# Substitutions in a minibinder against a HesA/MoeB/ThiF family protein

The target is a HesA/MoeB/ThiF family protein from Bacteroidota.

Target sequence: MWSEKKSERYQRQIILPNFGTEGQKKLLDSKVLVIGVGGLGSVSSLYLTAAGVGTIGLVEKDTVALHNLQRQVLYREDEIGQSKLELAVRSLRRLNSDVTLVPYPCFLTSENAREIIAGYDLVLDCTDNYATRYLINDTCVALGKPFIYASIGDTQGQLAVFNYKPPCSHYRLLYPNEKELVALGNTHKGVLGVLPSVMASLQVNEAVKIITGCGKVLKDILFTIDLSTLETHQFRLPVAPQKQS

Starting binder sequence: MTKLEKRSAIKLIKVLAKFFDKEYGEIAEKLDMSISDEELLEFARKVNEEMGNLVEAPYKFELIE

The two are predicted to dock like this:
Amino acid sequence: MWSEKKSERYQRQIILPNFGTEGQKKLLDSKVLVIGVGGLGSVSSLYLTAAGVGTIGLVEKDTVALHNLQRQVLYREDEIGQSKLELAVRSLRRLNSDVTLVPYPCFLTSENAREIIAGYDLVLDCTDNYATRYLINDTCVALGKPFIYASIGDTQGQLAVFNYKPPCSHYRLLYPNEKELVALGNTHKGVLGVLPSVMASLQVNEAVKIITGCGKVLKDILFTIDLSTLETHQFRLPVAPQKQS
Amino acid sequence: MTKLEKRSAIKLIKVLAKFFDKEYGEIAEKLDMSISDEELLEFARKVNEEMGNLVEAPYKFELIE
Repeated sequence: MWSEKKSERYQRQIILPNFGTEGQKKLLDSKVLVIGVGGLGSVSSLYLTAAGVGTIGLVEKDTVALHNLQRQVLYREDEIGQSKLELAVRSLRRLNSDVTLVPYPCFLTSENAREIIAGYDLVLDCTDNYATRYLINDTCVALGKPFIYASIGDTQGQLAVFNYKPPCSHYRLLYPNEKELVALGNTHKGVLGVLPSVMASLQVNEAVKIITGCGKVLKDILFTIDLSTLETHQFRLPVAPQKQS
Repeated sequence: MTKLEKRSAIKLIKVLAKFFDKEYGEIAEKLDMSISDEELLEFARKVNEEMGNLVEAPYKFELIE
């Protein structure tokens, strides 16, 4: 179970105030689902793996394209055309053998979302489309699972922890007009390549705080950052009056 | 509207407009505390409507620093 090798690997986290071996054991016992292994998911899966999150589910269907490599740092030039999921699992296994990686070579759909999400303690929303964001929200709300929202565009990022400890907020309280957002769609707006790595790192930080109980979770707060100015804001979100969000 | 609520509403409108639409972001960039409460609420409603009412009641989001 606990070993000298684990003590050595995680010592820099273990020595953090209030973290300890107890915090590291909570990470090793936890199950986190990453939906999408693109810009956000490449970085979040790397740092969840490095931190020693015991089980990491990965939902991904696409293959590597040249235009991904500006920000999707799990993938290499000589891997274009290959399965992102297969490459991610191979790379992450080499990073940390303490972690169990569970691949889901599919898109998340209304037909599979409940079964997949039910097996996890929390979800990282690393998707790049609004339809999937609403699907994640609704499934997590129905199952009582917290999820960590992030979105990126240009130099701007958004982060929130939803459906965490009722009464709580959820995605529909921030963006209630699903039809309009889905119709807005993926316009292929530009993105500064480092922006996904910043937002994914913040997602992982929230996951670690939720799992270990160390620090203050970004509960029902919309965090925004603009990398071009380093301006940040935090806005308290409305909470659901009667339901876990 | 309190001074804190007004500052919060202005910042949220700027952030969201800029995130979703460059043109509305540029318009919203000119907002500051000199706008009257009534004019701000009307502007916020109009901008939110033009963006498909993406956010419900932006003046209710409390800015935290």

Every structure and binding outcome here is predicted from a model of the interface, not measured.

## Trial 1

What does L16A/E56D do to the starting binder, the first baseline?

Prediction: The pair is expected to hurt, and the baseline stays. Binder Leu16, in helix 1, originally rests against target Tyr175, while the binder's loop residue Glu56 grazes target Pro176. The variant cannot be placed reliably on the target, so its contacts are unknown. Lost hydrophobic bulk at position 16 is a plausible but unproven cause.

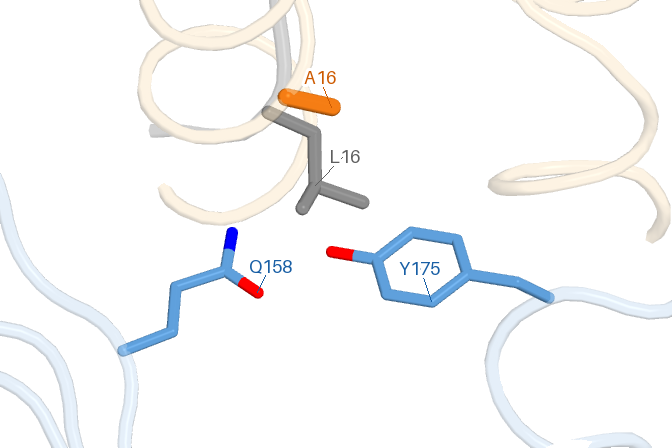
L16A near target Gln158 and Tyr175, with the old side chain gray, the new one orange and target residues blue. Here and below, any dashes link polar atoms that lie close in one sampled model; only those that persist from model to model count as bonds in the text.

## Trial 2

What happens when L63E puts a charge in the binder's C-terminal loop?

Prediction: Computed binding holds about level, so Leu63 stays. Leucine lies against target His233 and Phe235. Glutamate keeps the Phe235 contact and hydrogen-bonds to His233, perhaps making up for lost nonpolar contact.

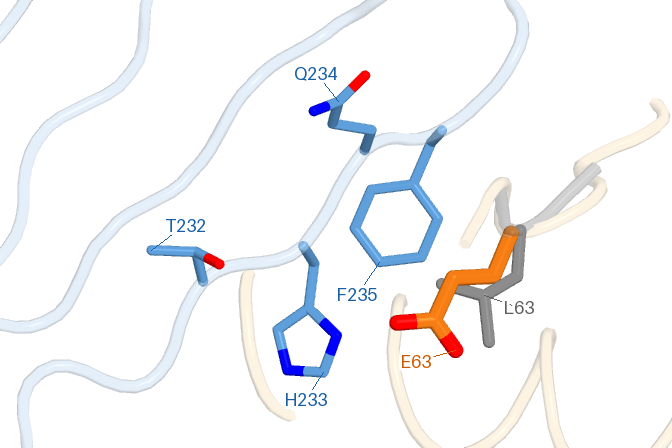
L63E beside target Thr232, His233, Gln234 and Phe235.

## Trial 3

How does the same loop respond to L63S/I64E?

Prediction: The variant is predicted to bind more weakly and is dropped. In the baseline, binder Leu63 meets target His233 and Phe235, and binder Ile64 sits against target Ile221, Gln234 and Arg236. Polar replacements may cover these strands poorly, but the model gives no trustworthy arrangement to confirm this.

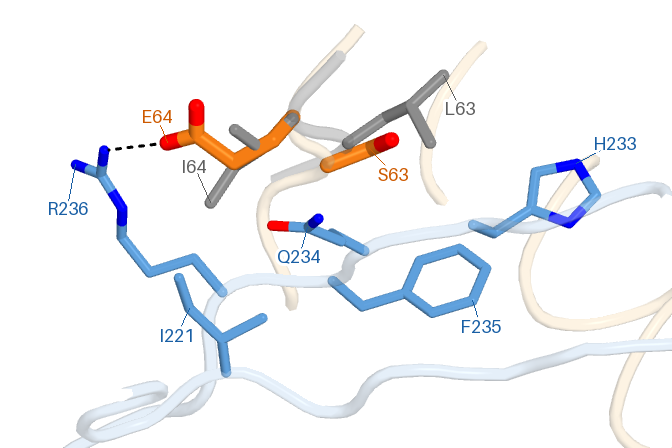
L63S/I64E with target Ile221, His233, Gln234, Phe235 and Arg236.

## Trial 4

What follows from exchanging two methionines in M33E/M51Q?

Prediction: Computed binding goes up, and both substitutions enter the baseline. Neither binder methionine has a lasting target contact, nor does the new loop residue Glu33. Gln51, in helix 3, brushes target Glu180 and Leu181. Elsewhere, binder Val55 gains contact with target Leu174, while some contacts with target Asn177 and Leu181 disappear. These shifts do not clearly explain the gain, and neither substitution can be credited alone.

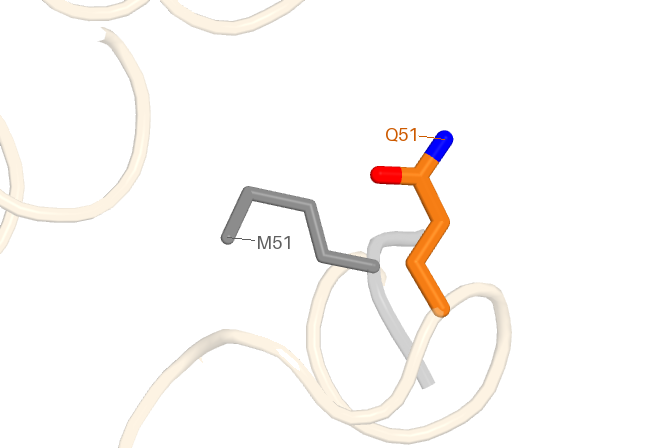
M51Q, with no target residue near enough to draw.

## Trial 5

Does a longer, positive side chain in helix 3, Q51R, make a difference?

Prediction: Expected affinity is much the same, and Gln51 remains. Arginine trades glancing contacts with target Glu180 and Leu181 for packing against target Leu184, with no evident net benefit.

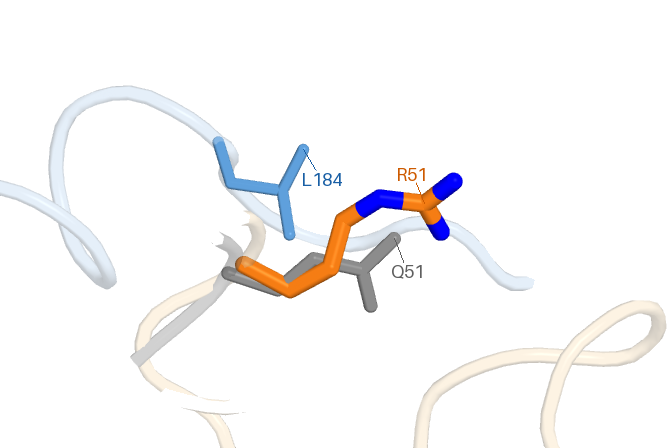
Q51R next to target Leu184.

## Trial 6

What about E49R/Q51M, both in helix 3?

Prediction: The variant is predicted to bind about as tightly as the baseline, which stands. Binder position 49 loses its faint contact with target Glu180, and Met51 just reaches target Leu184. The binder's following loop gains contacts with target Tyr175 and Asn177, showing that added contacts need not improve a design.

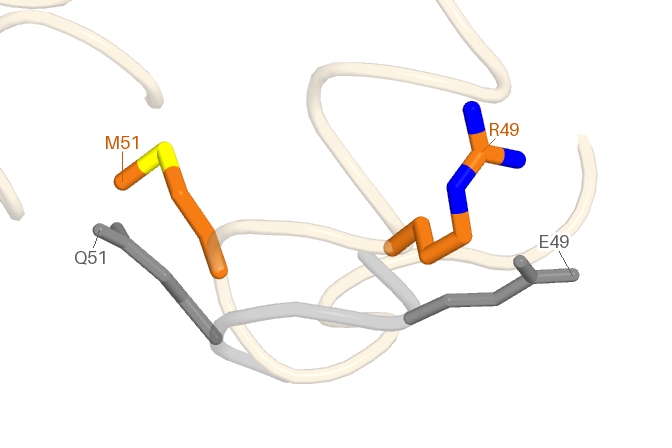
E49R/Q51M, with no target residue near enough to draw.

## Trial 7

How does G52Q/E56G, which removes one loop glycine and adds another, fare?

Prediction: It is expected to reduce affinity and is not kept. Both original residues only skim the target. Binder Gln52 now leans on target Glu180 and makes a backbone hydrogen bond with target Asn177, while binder Gly56 bonds to the backbone of target Leu174. However, binder Phe20 loses target Tyr130, and binder Val55 loses its packing against Leu174. These losses, or altered loop flexibility, may outweigh the new bonds.

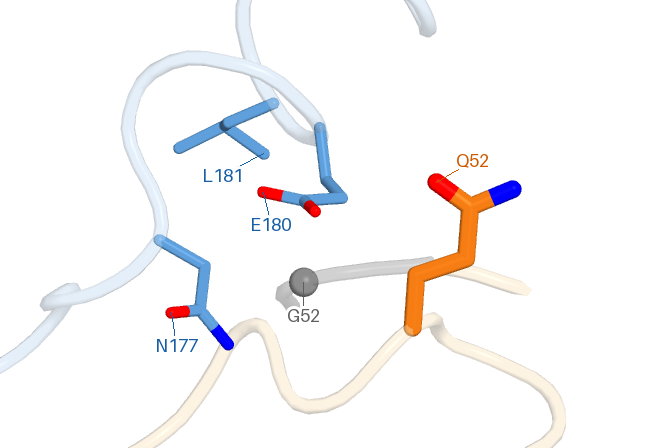
G52Q among target Asn177, Glu180 and Leu181.

## Trial 8

What does a smaller polar residue in that loop, N53S, do?

Prediction: The design is predicted to bind far more tightly and becomes the baseline. Like asparagine, serine lightly touches target Tyr175 and Leu181, and it also grazes target Leu184. The larger changes are nearby: binder Phe20 settles against Leu181 and Leu184, and the backbone of binder Gln51 hydrogen-bonds to that of Leu181. Serine probably acts indirectly, letting its neighbors fit against this target helix.

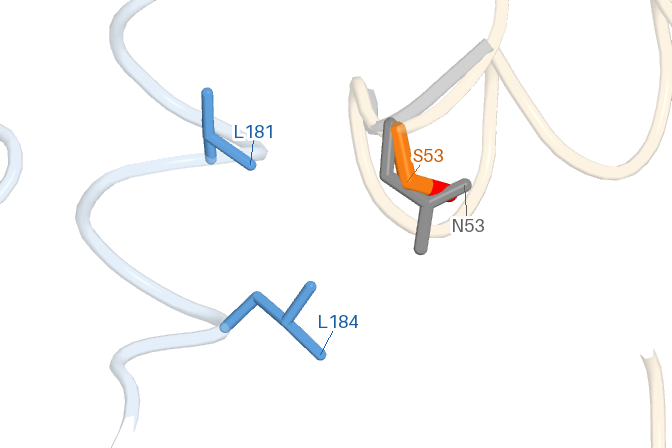
N53S near target Leu181 and Leu184.

## Trial 9

What is the effect of changing two salt-bridging residues with K18R/E62I?

Prediction: Computed binding hardly moves, so the baseline is retained. In helix 1, binder Arg18 preserves lysine's salt bridge to target Asp226 and adds hydrogen bonding to target Gln156. In the C-terminal loop, binder Ile62 keeps the backbone bond to target Arg236 but loses the salt bridge. Gain and loss may cancel, or both may be small.

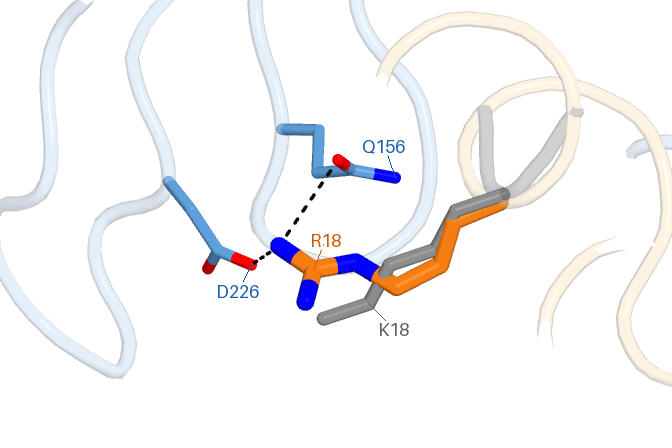
K18R with target Gln156 and Asp226.

## Trial 10

What happens when L16G removes a side chain from helix 1?

Prediction: Computed binding goes down sharply, and Leu16 stays. Leucine presses against the ring of target Tyr175, whereas glycine has no persistent target contact. Lost hydrophobic packing is a likely cause, and glycine may also destabilize the helix. This fits the result for L16A/E56D.

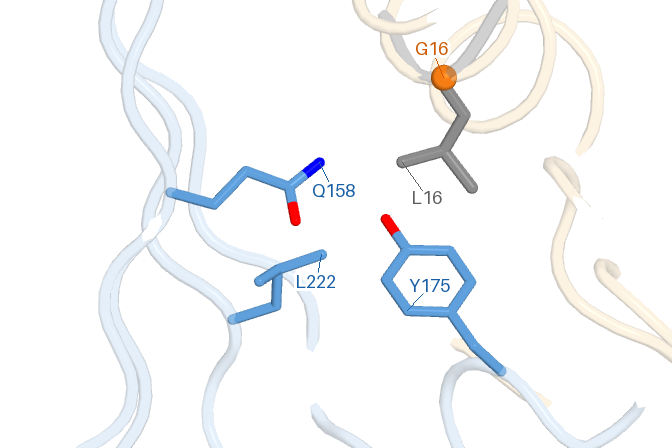
L16G with target Gln158, Tyr175 and Leu222.

## Trial 11

How do the loop substitutions S53N/L63M compare with the baseline?

Prediction: Together they are expected to hurt greatly, and neither is kept. Binder Asn53 lies against target Leu184, while binder Phe20 loses that contact and binder Gln51 loses its backbone bond to target Leu181. Binder Met63 retains target Phe235 but not His233. Reversing N53S probably explains much of the drop, though L63M may contribute.

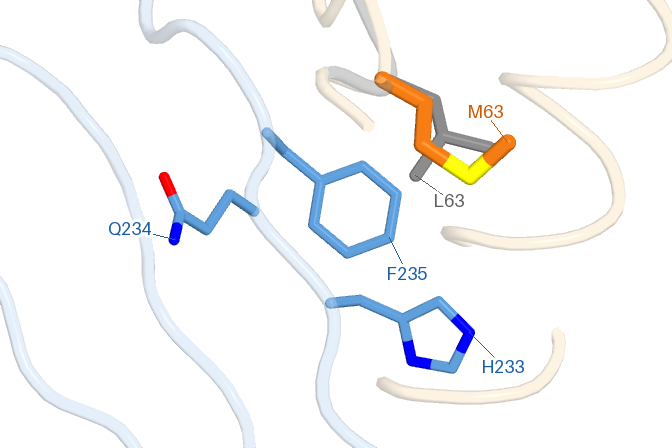
L63M beside target His233, Gln234 and Phe235.

## Trial 12

What does a loop proline, V55P, change?

Prediction: It is expected to enhance affinity and joins the baseline. Valine only brushes target Leu174, while proline lightly meets target Leu173, Leu174 and Pro176. Binder Phe61 gains target Phe235, although binder Phe20 loses target Leu184. Proline restricts the backbone and may hold the loop in a shape that suits this surface.

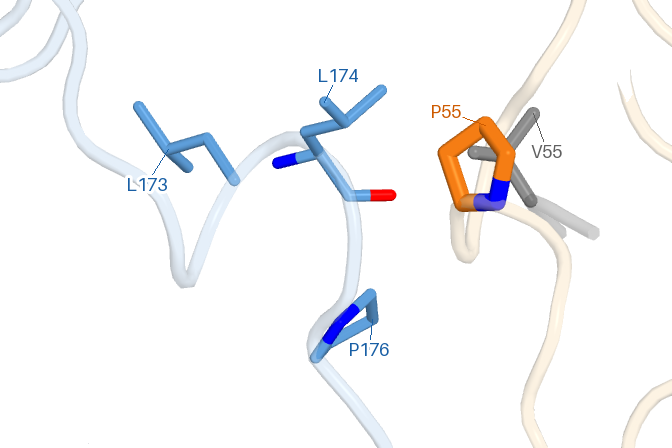
V55P near target Leu173, Leu174 and Pro176.

## Trial 13

What comes of the larger loop side chains in P55L/I64W?

Prediction: The variant is predicted to bind far more weakly and is set aside. Binder Leu55 lacks proline's light contacts. Binder Trp64 keeps the backbone bond to target Gln234 and contact with target Arg236, but loses isoleucine's packing against target Ile221 and Gln234. Tryptophan may fit poorly, but its effect cannot be separated from losing the proline.

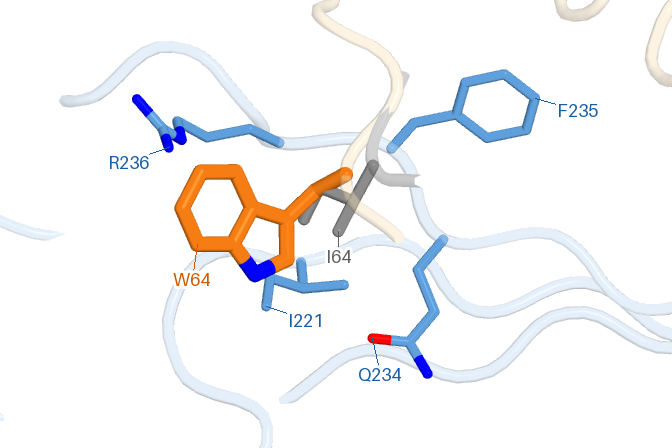
I64W with target Ile221, Gln234, Phe235 and Arg236.

## Trial 14

How does Q51M behave on its own in helix 3?

Prediction: It is expected neither to help nor to hurt appreciably, so Gln51 stays. Methionine maintains contact with target Leu184 but lacks the backbone hydrogen bond to target Leu181, suggesting that this bond is dispensable.

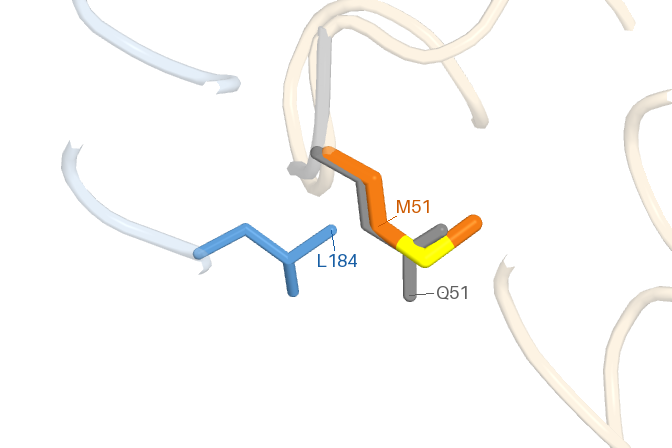
Q51M next to target Leu184.

## Trial 15

What does V15G do in helix 1?

Prediction: Computed binding goes down, and Val15 is retained. Valine sits against Thr224 on a target strand, while glycine makes only marginal contact with target Gln156. An unfilled space, a less stable helix or both could account for the loss.

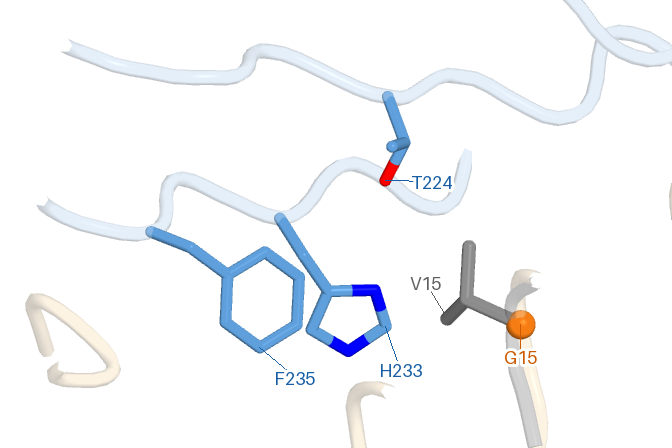
V15G with target Thr224, His233 and Phe235.

## Trial 16

What results from making helices 1 and 3 more hydrophobic with K11I/Q51M?

Prediction: Modeled affinity is essentially unchanged, and the baseline stands. Binder Ile11 contacts target His233 and Phe235 as lysine does, suggesting that the hydrocarbon portion matters more than the charge. Binder Met51 again keeps target Leu184 without the backbone bond to target Leu181.

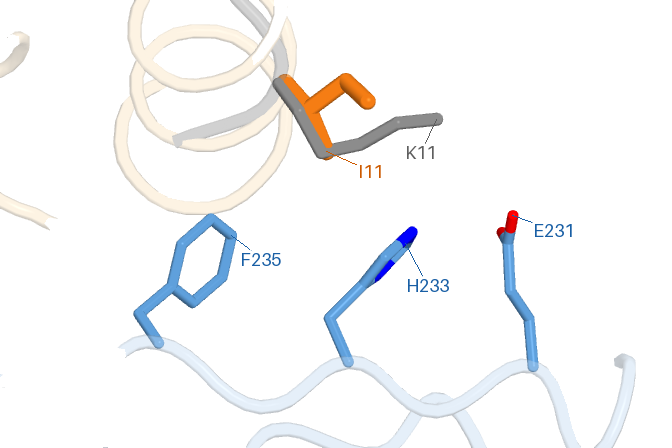
K11I near target Glu231, His233 and Phe235.

## The resulting design

The best design carries M33E/M51Q/N53S/V55P. It is predicted to bind far more tightly than the start, and its interface is modeled with confidence.

Final sequence: MTKLEKRSAIKLIKVLAKFFDKEYGEIAEKLDESISDEELLEFARKVNEEQGSLPEAPYKFELIE

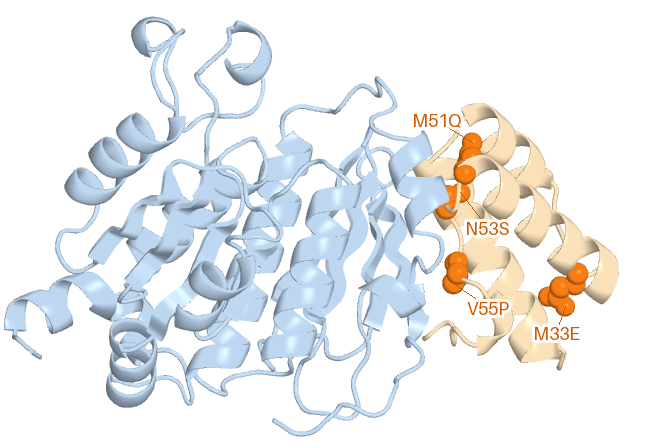
The final complex, with the target pale blue, the binder pale orange and side chains that differ from the start as orange spheres.

## What this target wants from a binder

The predictions favor a hydrophobic face on binder helix 1, with Val15 against target Thr224 and especially Leu16 against target Tyr175. The binder's aromatic Phe19 meets target Ser151, Ile152, Gln156 and Gln158, and its Phe20 meets target Tyr130, Tyr175 and Leu181, though neither position is varied here.

The models also favor a C-terminal binder loop that hydrogen-bonds to the backbone of target Gln234 and Arg236, with binder Phe61, Leu63 and Ile64 supplying nonpolar contact. In the loop after helix 3, they prefer a small serine at 53 and a rigid proline at 55, probably for shape more than direct contact.

Binder position 51 accepts several long side chains, 63 tolerates glutamate, and 11, 18, 49 and 62 tolerate the paired substitutions tried. The predictions argue against glycine at 15 or 16 and asparagine at 53. Glutamate or tryptophan at 64 and the glycine shift G52Q/E56G also look unfavorable, though that evidence comes only from paired substitutions.